Nanobody designs against a Sphingomonadales RNA-binding protein

Target, an RNA-binding protein from Sphingomonadales: MRVDKFLWFTRLTKTRAMAQAVAAGGHMRIDGRVIDRAHINVAPGNVLSFPLHDRVRVIRIEALPVRRGPAPEARACYSDLSPPPVDGGLAGT

Starting nanobody, numbered sequentially along the chain: QVQLQESGGGLVAAGGSLRLSCAASGNTDPLFLMGWYRQAPGKERELVASIIYDFSPIYADSVKGRFTISRDNAKNTVYLAMASLKPEDTAVYYCAAILVKYVTSNYLSVSAMNYWGQGTQVTVSS

Predicted structure:
Amino acid sequence: MRVDKFLWFTRLTKTRAMAQAVAAGGHMRIDGRVIDRAHINVAPGNVLSFPLHDRVRVIRIEALPVRRGPAPEARACYSDLSPPPVDGGLAGT
Amino acid sequence: QVQLQESGGGLVAAGGSLRLSCAASGNTDPLFLMGWYRQAPGKERELVASIIYDFSPIYADSVKGRFTISRDNAKNTVYLAMASLKPEDTAVYYCAAILVKYVTSNYLSVSAMNYWGQGTQVTVSS
Repeated sequence: MRVDKFLWFTRLTKTRAMAQAVAAGGHMRIDGRVIDRAHINVAPGNVLSFPLHDRVRVIRIEALPVRRGPAPEARACYSDLSPPPVDGGLAGT
Repeated sequence: QVQLQESGGGLVAAGGSLRLSCAASGNTDPLFLMGWYRQAPGKERELVASIIYDFSPIYADSVKGRFTISRDNAKNTVYLAMASLKPEDTAVYYCAAILVKYVTSNYLSVSAMNYWGQGTQVTVSS
């Protein structure tokens, strides 16, 4: 499944255009590998790391969505591993 | 099986500077996080600074503005530049890392680290 479709179908981005910009912007990593193209394929078990809205997002893919469904269906497709606030520091601004 | 090797510790006067290095070897998967933790006598090990790939670093409040973490991903090496050192910075400094395949939601915590170095002593005299 294309990573830009994954971001959009799972509601990690509000728009298809944002999904394409995030995936192609040169700052996304799939299992630690930098990508710069929105059509790169992803699969369950992949870890996506990317900046979005002034924070670092870290997610593990659990399942591939077949559509942009309701929020509970979308949330079931990934585990959100993004850092919580740290007692001695900030997870971001 | 990843090995982490710290260097650059030592004795320094208050207000001084020190630079730590940690080189990783033996990893078959990319390192998601590399970081520095420290443990003073009678205290628990605590986060000092961490960096995910080339993203913005995270610092403990006690070291913000004095310490700078950087990472050379091509060399699998992380650095800690320490400036304006204080006696309370005296501790054993440990390098830590997480493989991308083992990352969890608590990945800044001590318990989430997959690998630790042996530690390097930093002593700041008053």

Every structure and binding outcome described here was computed, not measured.

1. The first design changed F to K at position 55 and Y to F at position 59, both in CDR2, and was predicted to lose much of the starting nanobody's affinity. F55 had rested against target S49, P51 and V56, while Y59 had only grazed target L90. Neither replacement held a steady contact, and the binder docked differently. Putting a charge on that largely nonpolar patch was the likelier cause, though the edits were not separated.

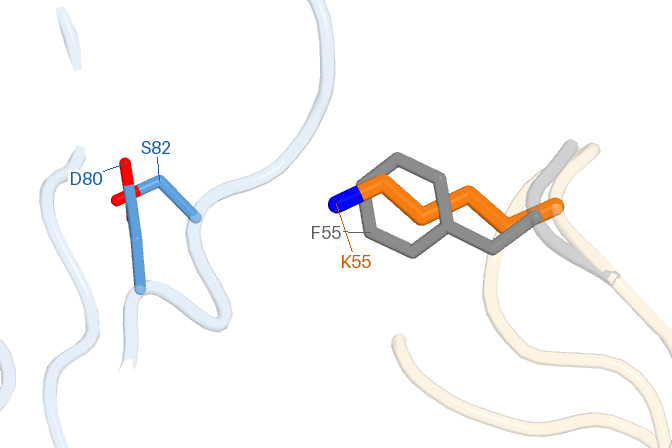
F to K at position 55 near target D80 and S82, with the old binder laid onto the new pose (old side chain gray, new one orange, target residues blue). Dashes in these pictures mark polar contacts in a single prediction; the description keeps to bonds found in a majority of the models.

2. With P to L at position 30, in CDR1, predicted affinity was lower than that of the current lead, still the starting nanobody. The proline had sat against target G32, whereas leucine only brushed target D31. The pose shifted: binder I52 reached target P83, but the salt bridge from binder D54 to target R29 and the contact of binder S105 with target L81 disappeared. Leucine may have been too bulky here.

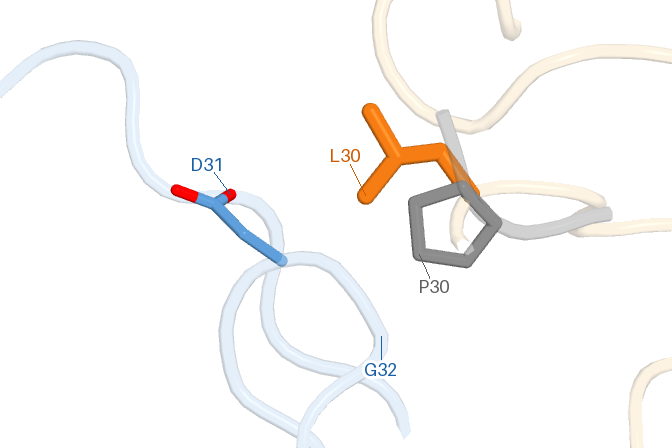
P to L at position 30, with target D31 and G32.

3. Between the current lead and a design with D to G at position 54, in CDR2, the lead was the better predicted binder by far. The aspartate had formed a salt bridge with target R29, and with glycine no reliable pose emerged. Removing the charge, loosening the loop, or both could have been responsible.

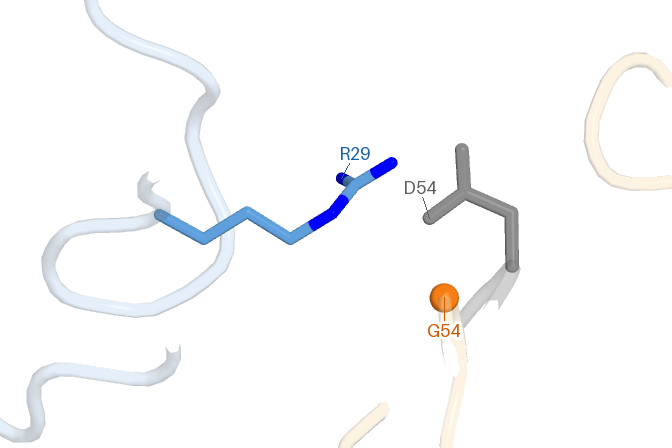
D to G at position 54, with target R29.

4. Changing F to T at position 32, in CDR1, sharply reduced modelled binding. The ring had packed against V58 on a target strand, and the short, polar threonine held no lasting contact. As the pose shifted, binder F55 picked up target F50, but the D54 salt bridge went, as did the contacts of binder V103 and S105 with target V47 and L81. Threonine probably offered V58 too little nonpolar surface.

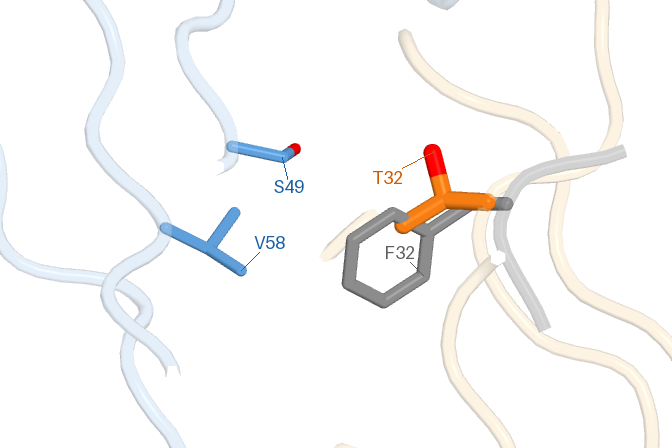
F to T at position 32, with target S49 and V58.

5. Applied to the current lead, F to Y at position 55 was predicted to benefit binding. Tyrosine kept the ring's packing on target S49, P51 and V56, and added hydrogen bonds to the backbone of target H27 and S49 and to the S49 side chain. The hydroxyl apparently satisfied polar groups at the edge of a nonpolar patch. Elsewhere, binder Y107 gained target L81 and binder Y53 lost target S49. This design became the current lead.

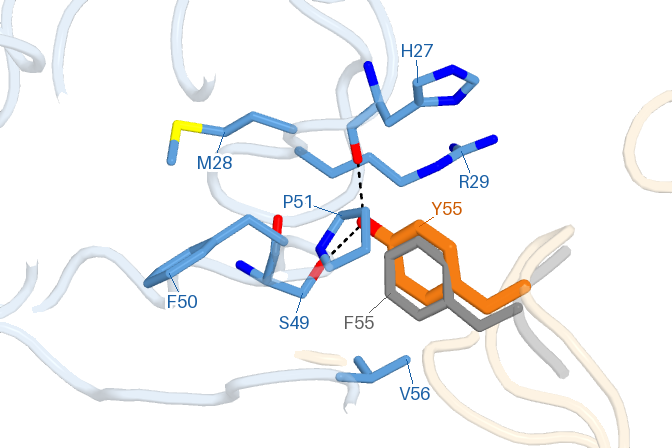
F to Y at position 55, with target H27, M28, R29, S49, F50, P51 and V56.

6. A design with Y to W at position 107 and L to V at position 108, both in CDR3, was expected to lose a great deal of affinity. Y107 had lain across target V58, L81 and P83, with L108 just reaching P83. The new design could not be placed on the target with confidence. The larger ring may have crowded the site, or the β-branched valine may have altered the loop; the pair did not show which.

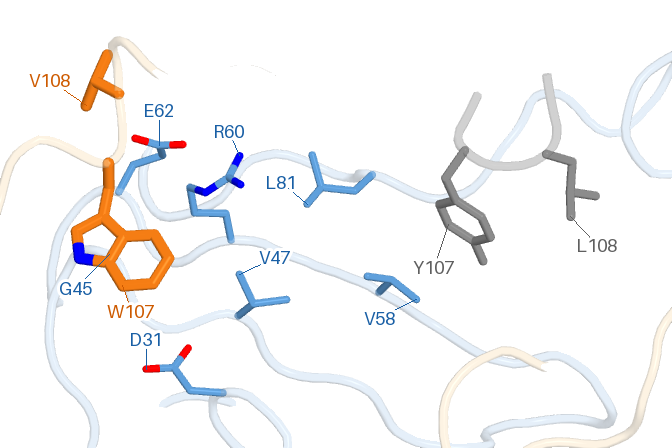
Y to W at position 107 and L to V at position 108, laid onto the earlier pose, with target D31, G45, V47, V58, R60, E62 and L81.

7. With M in place of Y at position 53, in CDR2, computed affinity fell far below the current lead's. Tyrosine had packed against both R29 and G32 in a target loop, and methionine kept only G32. A flat aromatic ring can lie along an arginine side chain, which the flexible methionine seemingly could not imitate.

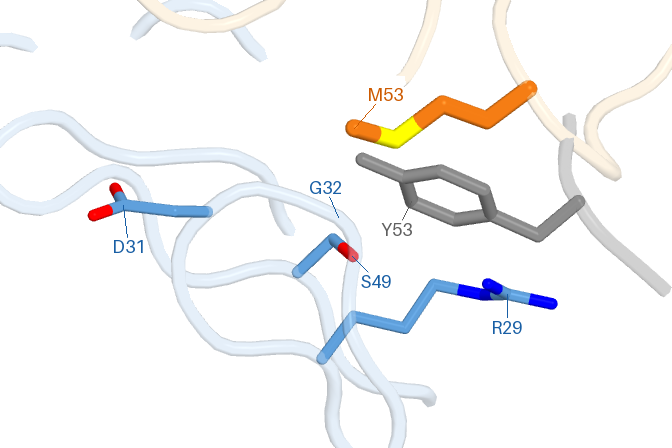
Y to M at position 53, with target R29, D31, G32 and S49.

8. Of the current lead and a design with Y to F at position 55 and V to A at position 103, in CDR3, the lead was predicted to bind much better. Phenylalanine still packed in its patch but made none of the hydrogen bonds. Alanine kept the backbone hydrogen bond to target R60 but no longer reached target V47. The pose shifted, and binder Y107 lost target L81. Design 5 had already shown the hydroxyl's value, so the separate cost of alanine remained uncertain.

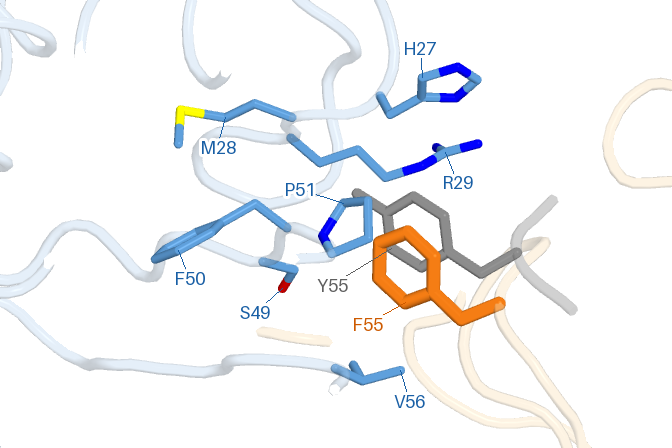
Y to F at position 55, with target H27, M28, R29, S49, F50, P51 and V56.

9. Replacing F with L at position 32 boosted predicted binding. Leucine only lightly touched target S49 and V58, where phenylalanine had packed on V58, so its own contacts did not explain the gain. Binder Y55 gained packing on target H27 and binder V103 on target L81, although the D54 salt bridge dropped out. Perhaps leucine let its neighbours settle closer while retaining the nonpolar bulk that threonine had lacked. This design became the current lead.

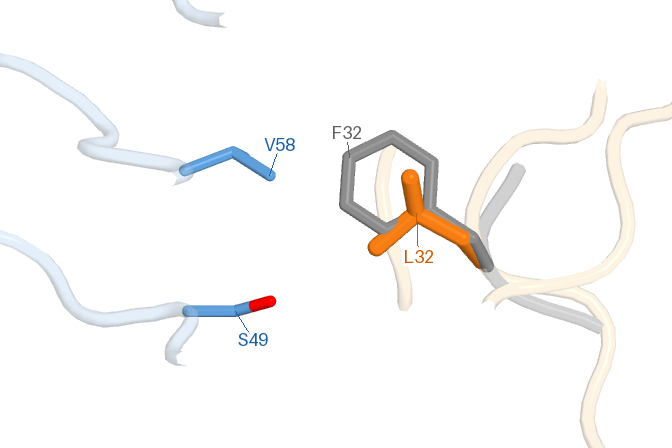
F to L at position 32, with target S49 and V58.

10. Together, S to R at position 105 and Y to P at position 107, both in CDR3, were predicted to favor binding. Serine had made only slight contact with target L81, while the longer arginine hydrogen-bonded to the backbone of target D80. Proline gave up tyrosine's contact with target V58 but stayed against L81, S82 and P83, possibly stiffening CDR3. Binder L32 now packed on V58, and binder I52 on target V56 and P83. Neither edit could be credited alone, and both were carried forward in the current lead.

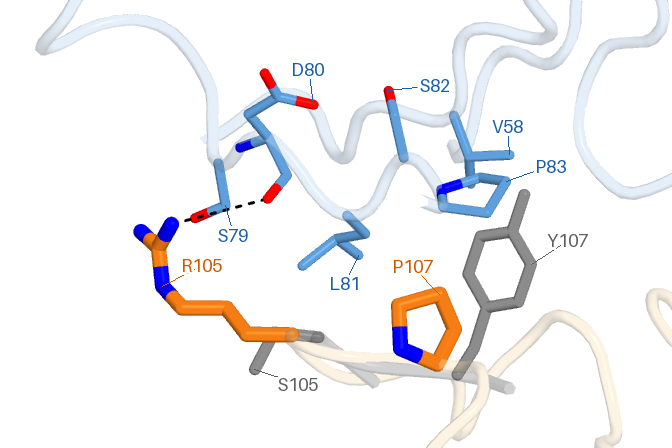
S to R at position 105 and Y to P at position 107, with target V58, S79, D80, L81, S82 and P83.

11. The edit D to G at position 54, now made in the current lead, was predicted to cost much of its affinity. The salt bridge to target R29 had reappeared in the lead's model, and glycine again left no dependable pose. The edits accepted since design 3 had not made this substitution tolerable.

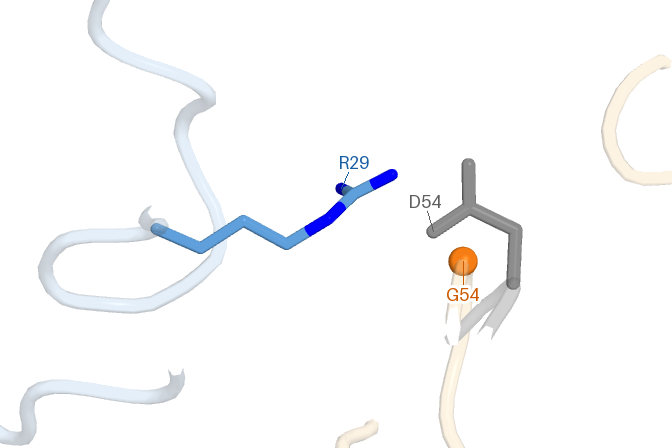
D to G at position 54, laid onto the earlier pose, with target R29.

12. With I to V at position 58, in CDR2, and L to V at position 108, predicted affinity was far lower than the current lead's. Binder I58 had packed on target P83 and V86, and L108 on target P83 and P84. In a different pose, the valine at 58 had no steady partner, and the one at 108 merely skimmed target D31, P44, G45 and N46. Shortening both probably weakened the hold on the proline-rich loop. Valine at 108 had also featured in design 6, but never alone.

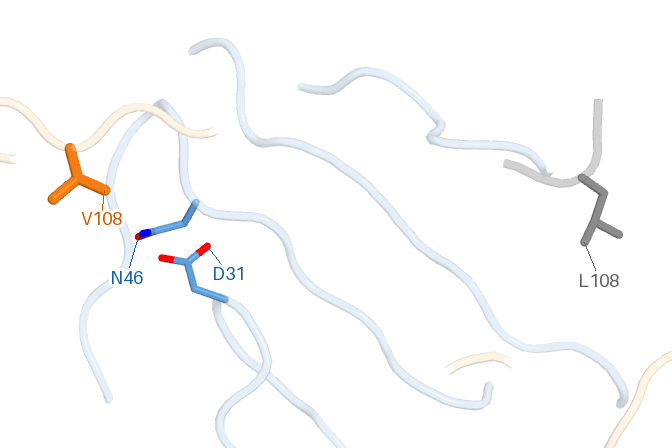
L to V at position 108, with the old binder laid onto the new pose and target D31 and N46.

13. Between the current lead and a design with Y to W at position 53, neither was clearly the better predicted binder. Tryptophan kept the packing on target R29 and G32 and hydrogen-bonded to target S49, against which the lead's tyrosine had packed. Binder Y55 gained target F50, while the D54 salt bridge was lost. Another aromatic ring appeared to serve about equally well, and the lead kept Y53.

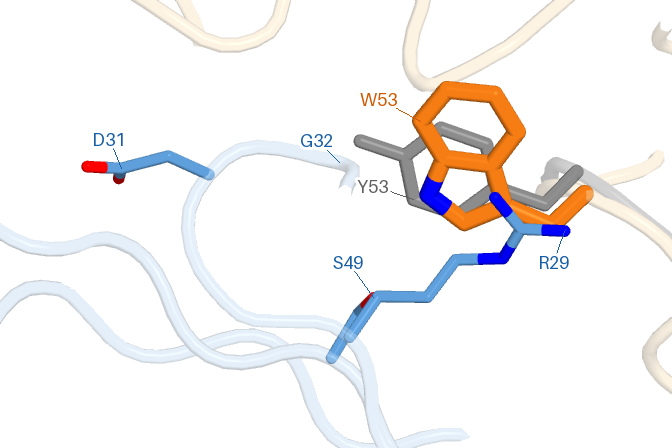
Y to W at position 53, with target R29, D31, G32 and S49.

14. Changing Y to N at position 102, in CDR3, left modelled binding essentially as it was. Both residues only grazed target R60, suggesting that the ring had contributed little. Neighbouring binder K101 gained packing and a salt bridge with target D31, without a clear net benefit. The edit was not kept.

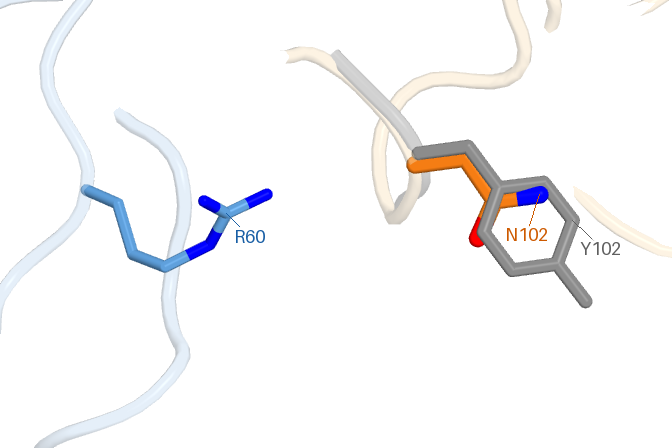
Y to N at position 102, with target R60.

15. Applied to the current lead, Y to D at position 55 was predicted to be highly detrimental. Tyrosine had packed against target H27, S49, P51 and V56 and hydrogen-bonded to the backbone of the first two. With aspartate, no trustworthy pose was found. A short, charged side chain presumably could neither cover the patch nor offset the cost of shedding its water.

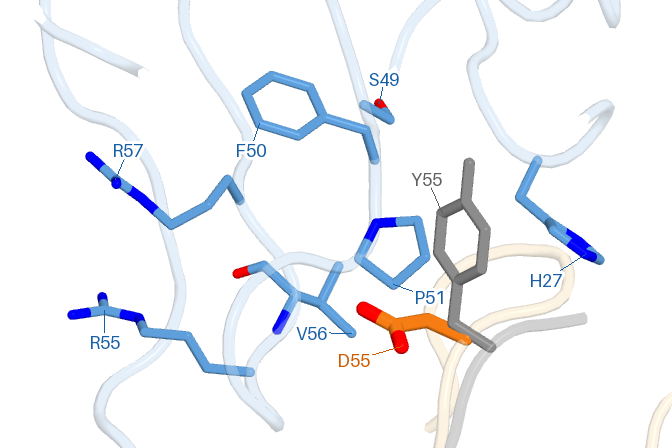
Y to D at position 55, laid onto the earlier pose, with target H27, S49, F50, P51, R55, V56 and R57.

16. A design with P to G at position 30 was expected to keep roughly the current lead's affinity. Proline's contact with target G32 vanished, along with the D54 salt bridge, while binder Y55 gained target F50. The G32 contact thus seemed dispensable, which suggested that leucine's problem in design 2 had been its bulk. The lead retained P30.

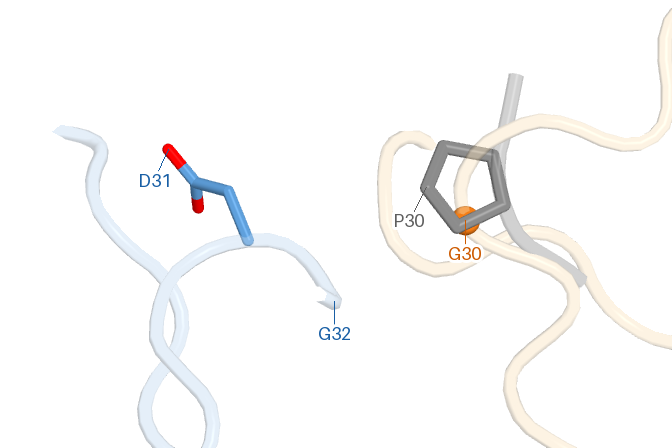
P to G at position 30, with target D31 and G32.

17. With T to I at position 104, in CDR3, computed affinity was about the same as the current lead's. Either side chain made only marginal contact with target L81, so the added nonpolar surface apparently found little to bury against. Binder Y55 again gained target F50 and the D54 salt bridge again dropped out. The edit was not carried forward.

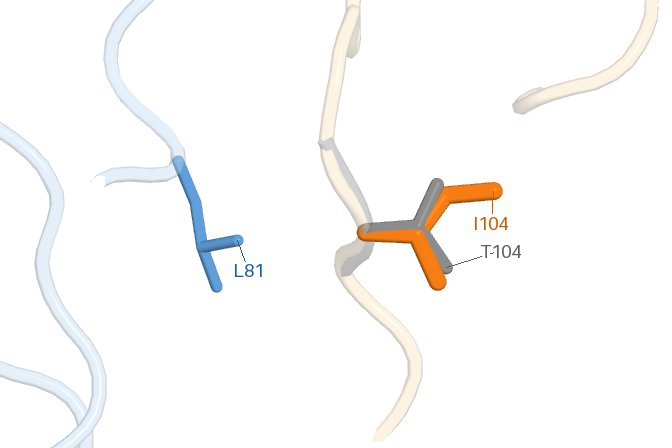
T to I at position 104, with target L81.

18. Of the current lead and a design with Y to G at position 53, the lead was by far the stronger predicted binder. Glycine removed the ring that had packed on target R29, G32 and S49, and no convincing pose remained. Alongside the methionine and tryptophan results, this pointed to a need for an aromatic side chain.

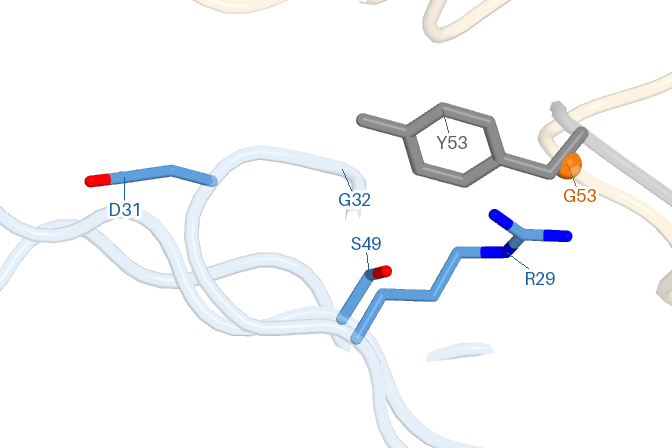
Y to G at position 53, with target R29, D31, G32 and S49.

The best overall was design 10, which carried F to L at position 32, F to Y at position 55, S to R at position 105 and Y to P at position 107. It was predicted to bind far better than the starting nanobody, with a confidently modelled interface.

Final sequence: QVQLQESGGGLVAAGGSLRLSCAASGNTDPLLLMGWYRQAPGKERELVASIIYDYSPIYADSVKGRFTISRDNAKNTVYLAMASLKPEDTAVYYCAAILVKYVTRNPLSVSAMNYWGQGTQVTVSS

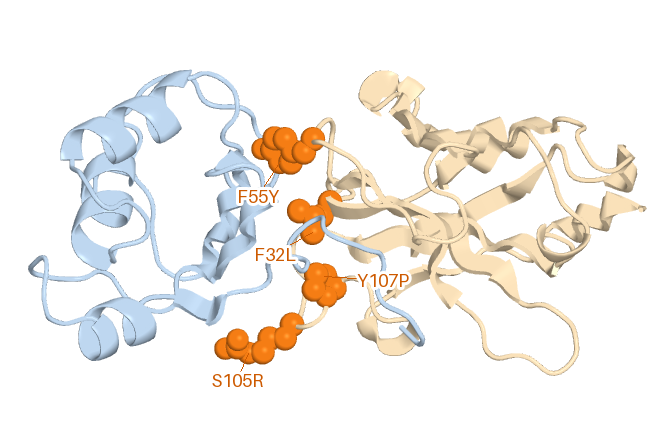
The whole final complex, with the target pale blue, the binder pale orange and the side chains that differ from the start as orange spheres.

The predictions favored a binder anchored by three adjacent CDR2 residues. Position 53 needed an aromatic ring, Y or W, against target R29 and G32. Position 54 preferred aspartate to glycine, although its salt bridge to R29 came and went without a predicted penalty and may not have been the whole reason. Position 55 did best with tyrosine, which covered target S49, P51 and V56 while hydrogen-bonding to the target backbone. In CDR1, position 32 favored a sizeable nonpolar residue beside target V58, with leucine ahead of phenylalanine.

Along target D80 to V86, the models favored binder R105 and P107 as a pair, supported by nonpolar I52, I58 and L108. Binder V100 and V103 covered target V47, and V103 also made a backbone hydrogen bond to target R60. Binder positions 102 and 104 tolerated the substitutions tried, and position 30 accepted proline or glycine.

The predictions argued against leucine at binder position 30, threonine at 32, methionine or glycine at 53, glycine at 54 and aspartate at 55. Lysine at 55, alanine at 103, tryptophan at 107 and valine at 58 or 108 also warranted caution, though each was seen only alongside another edit.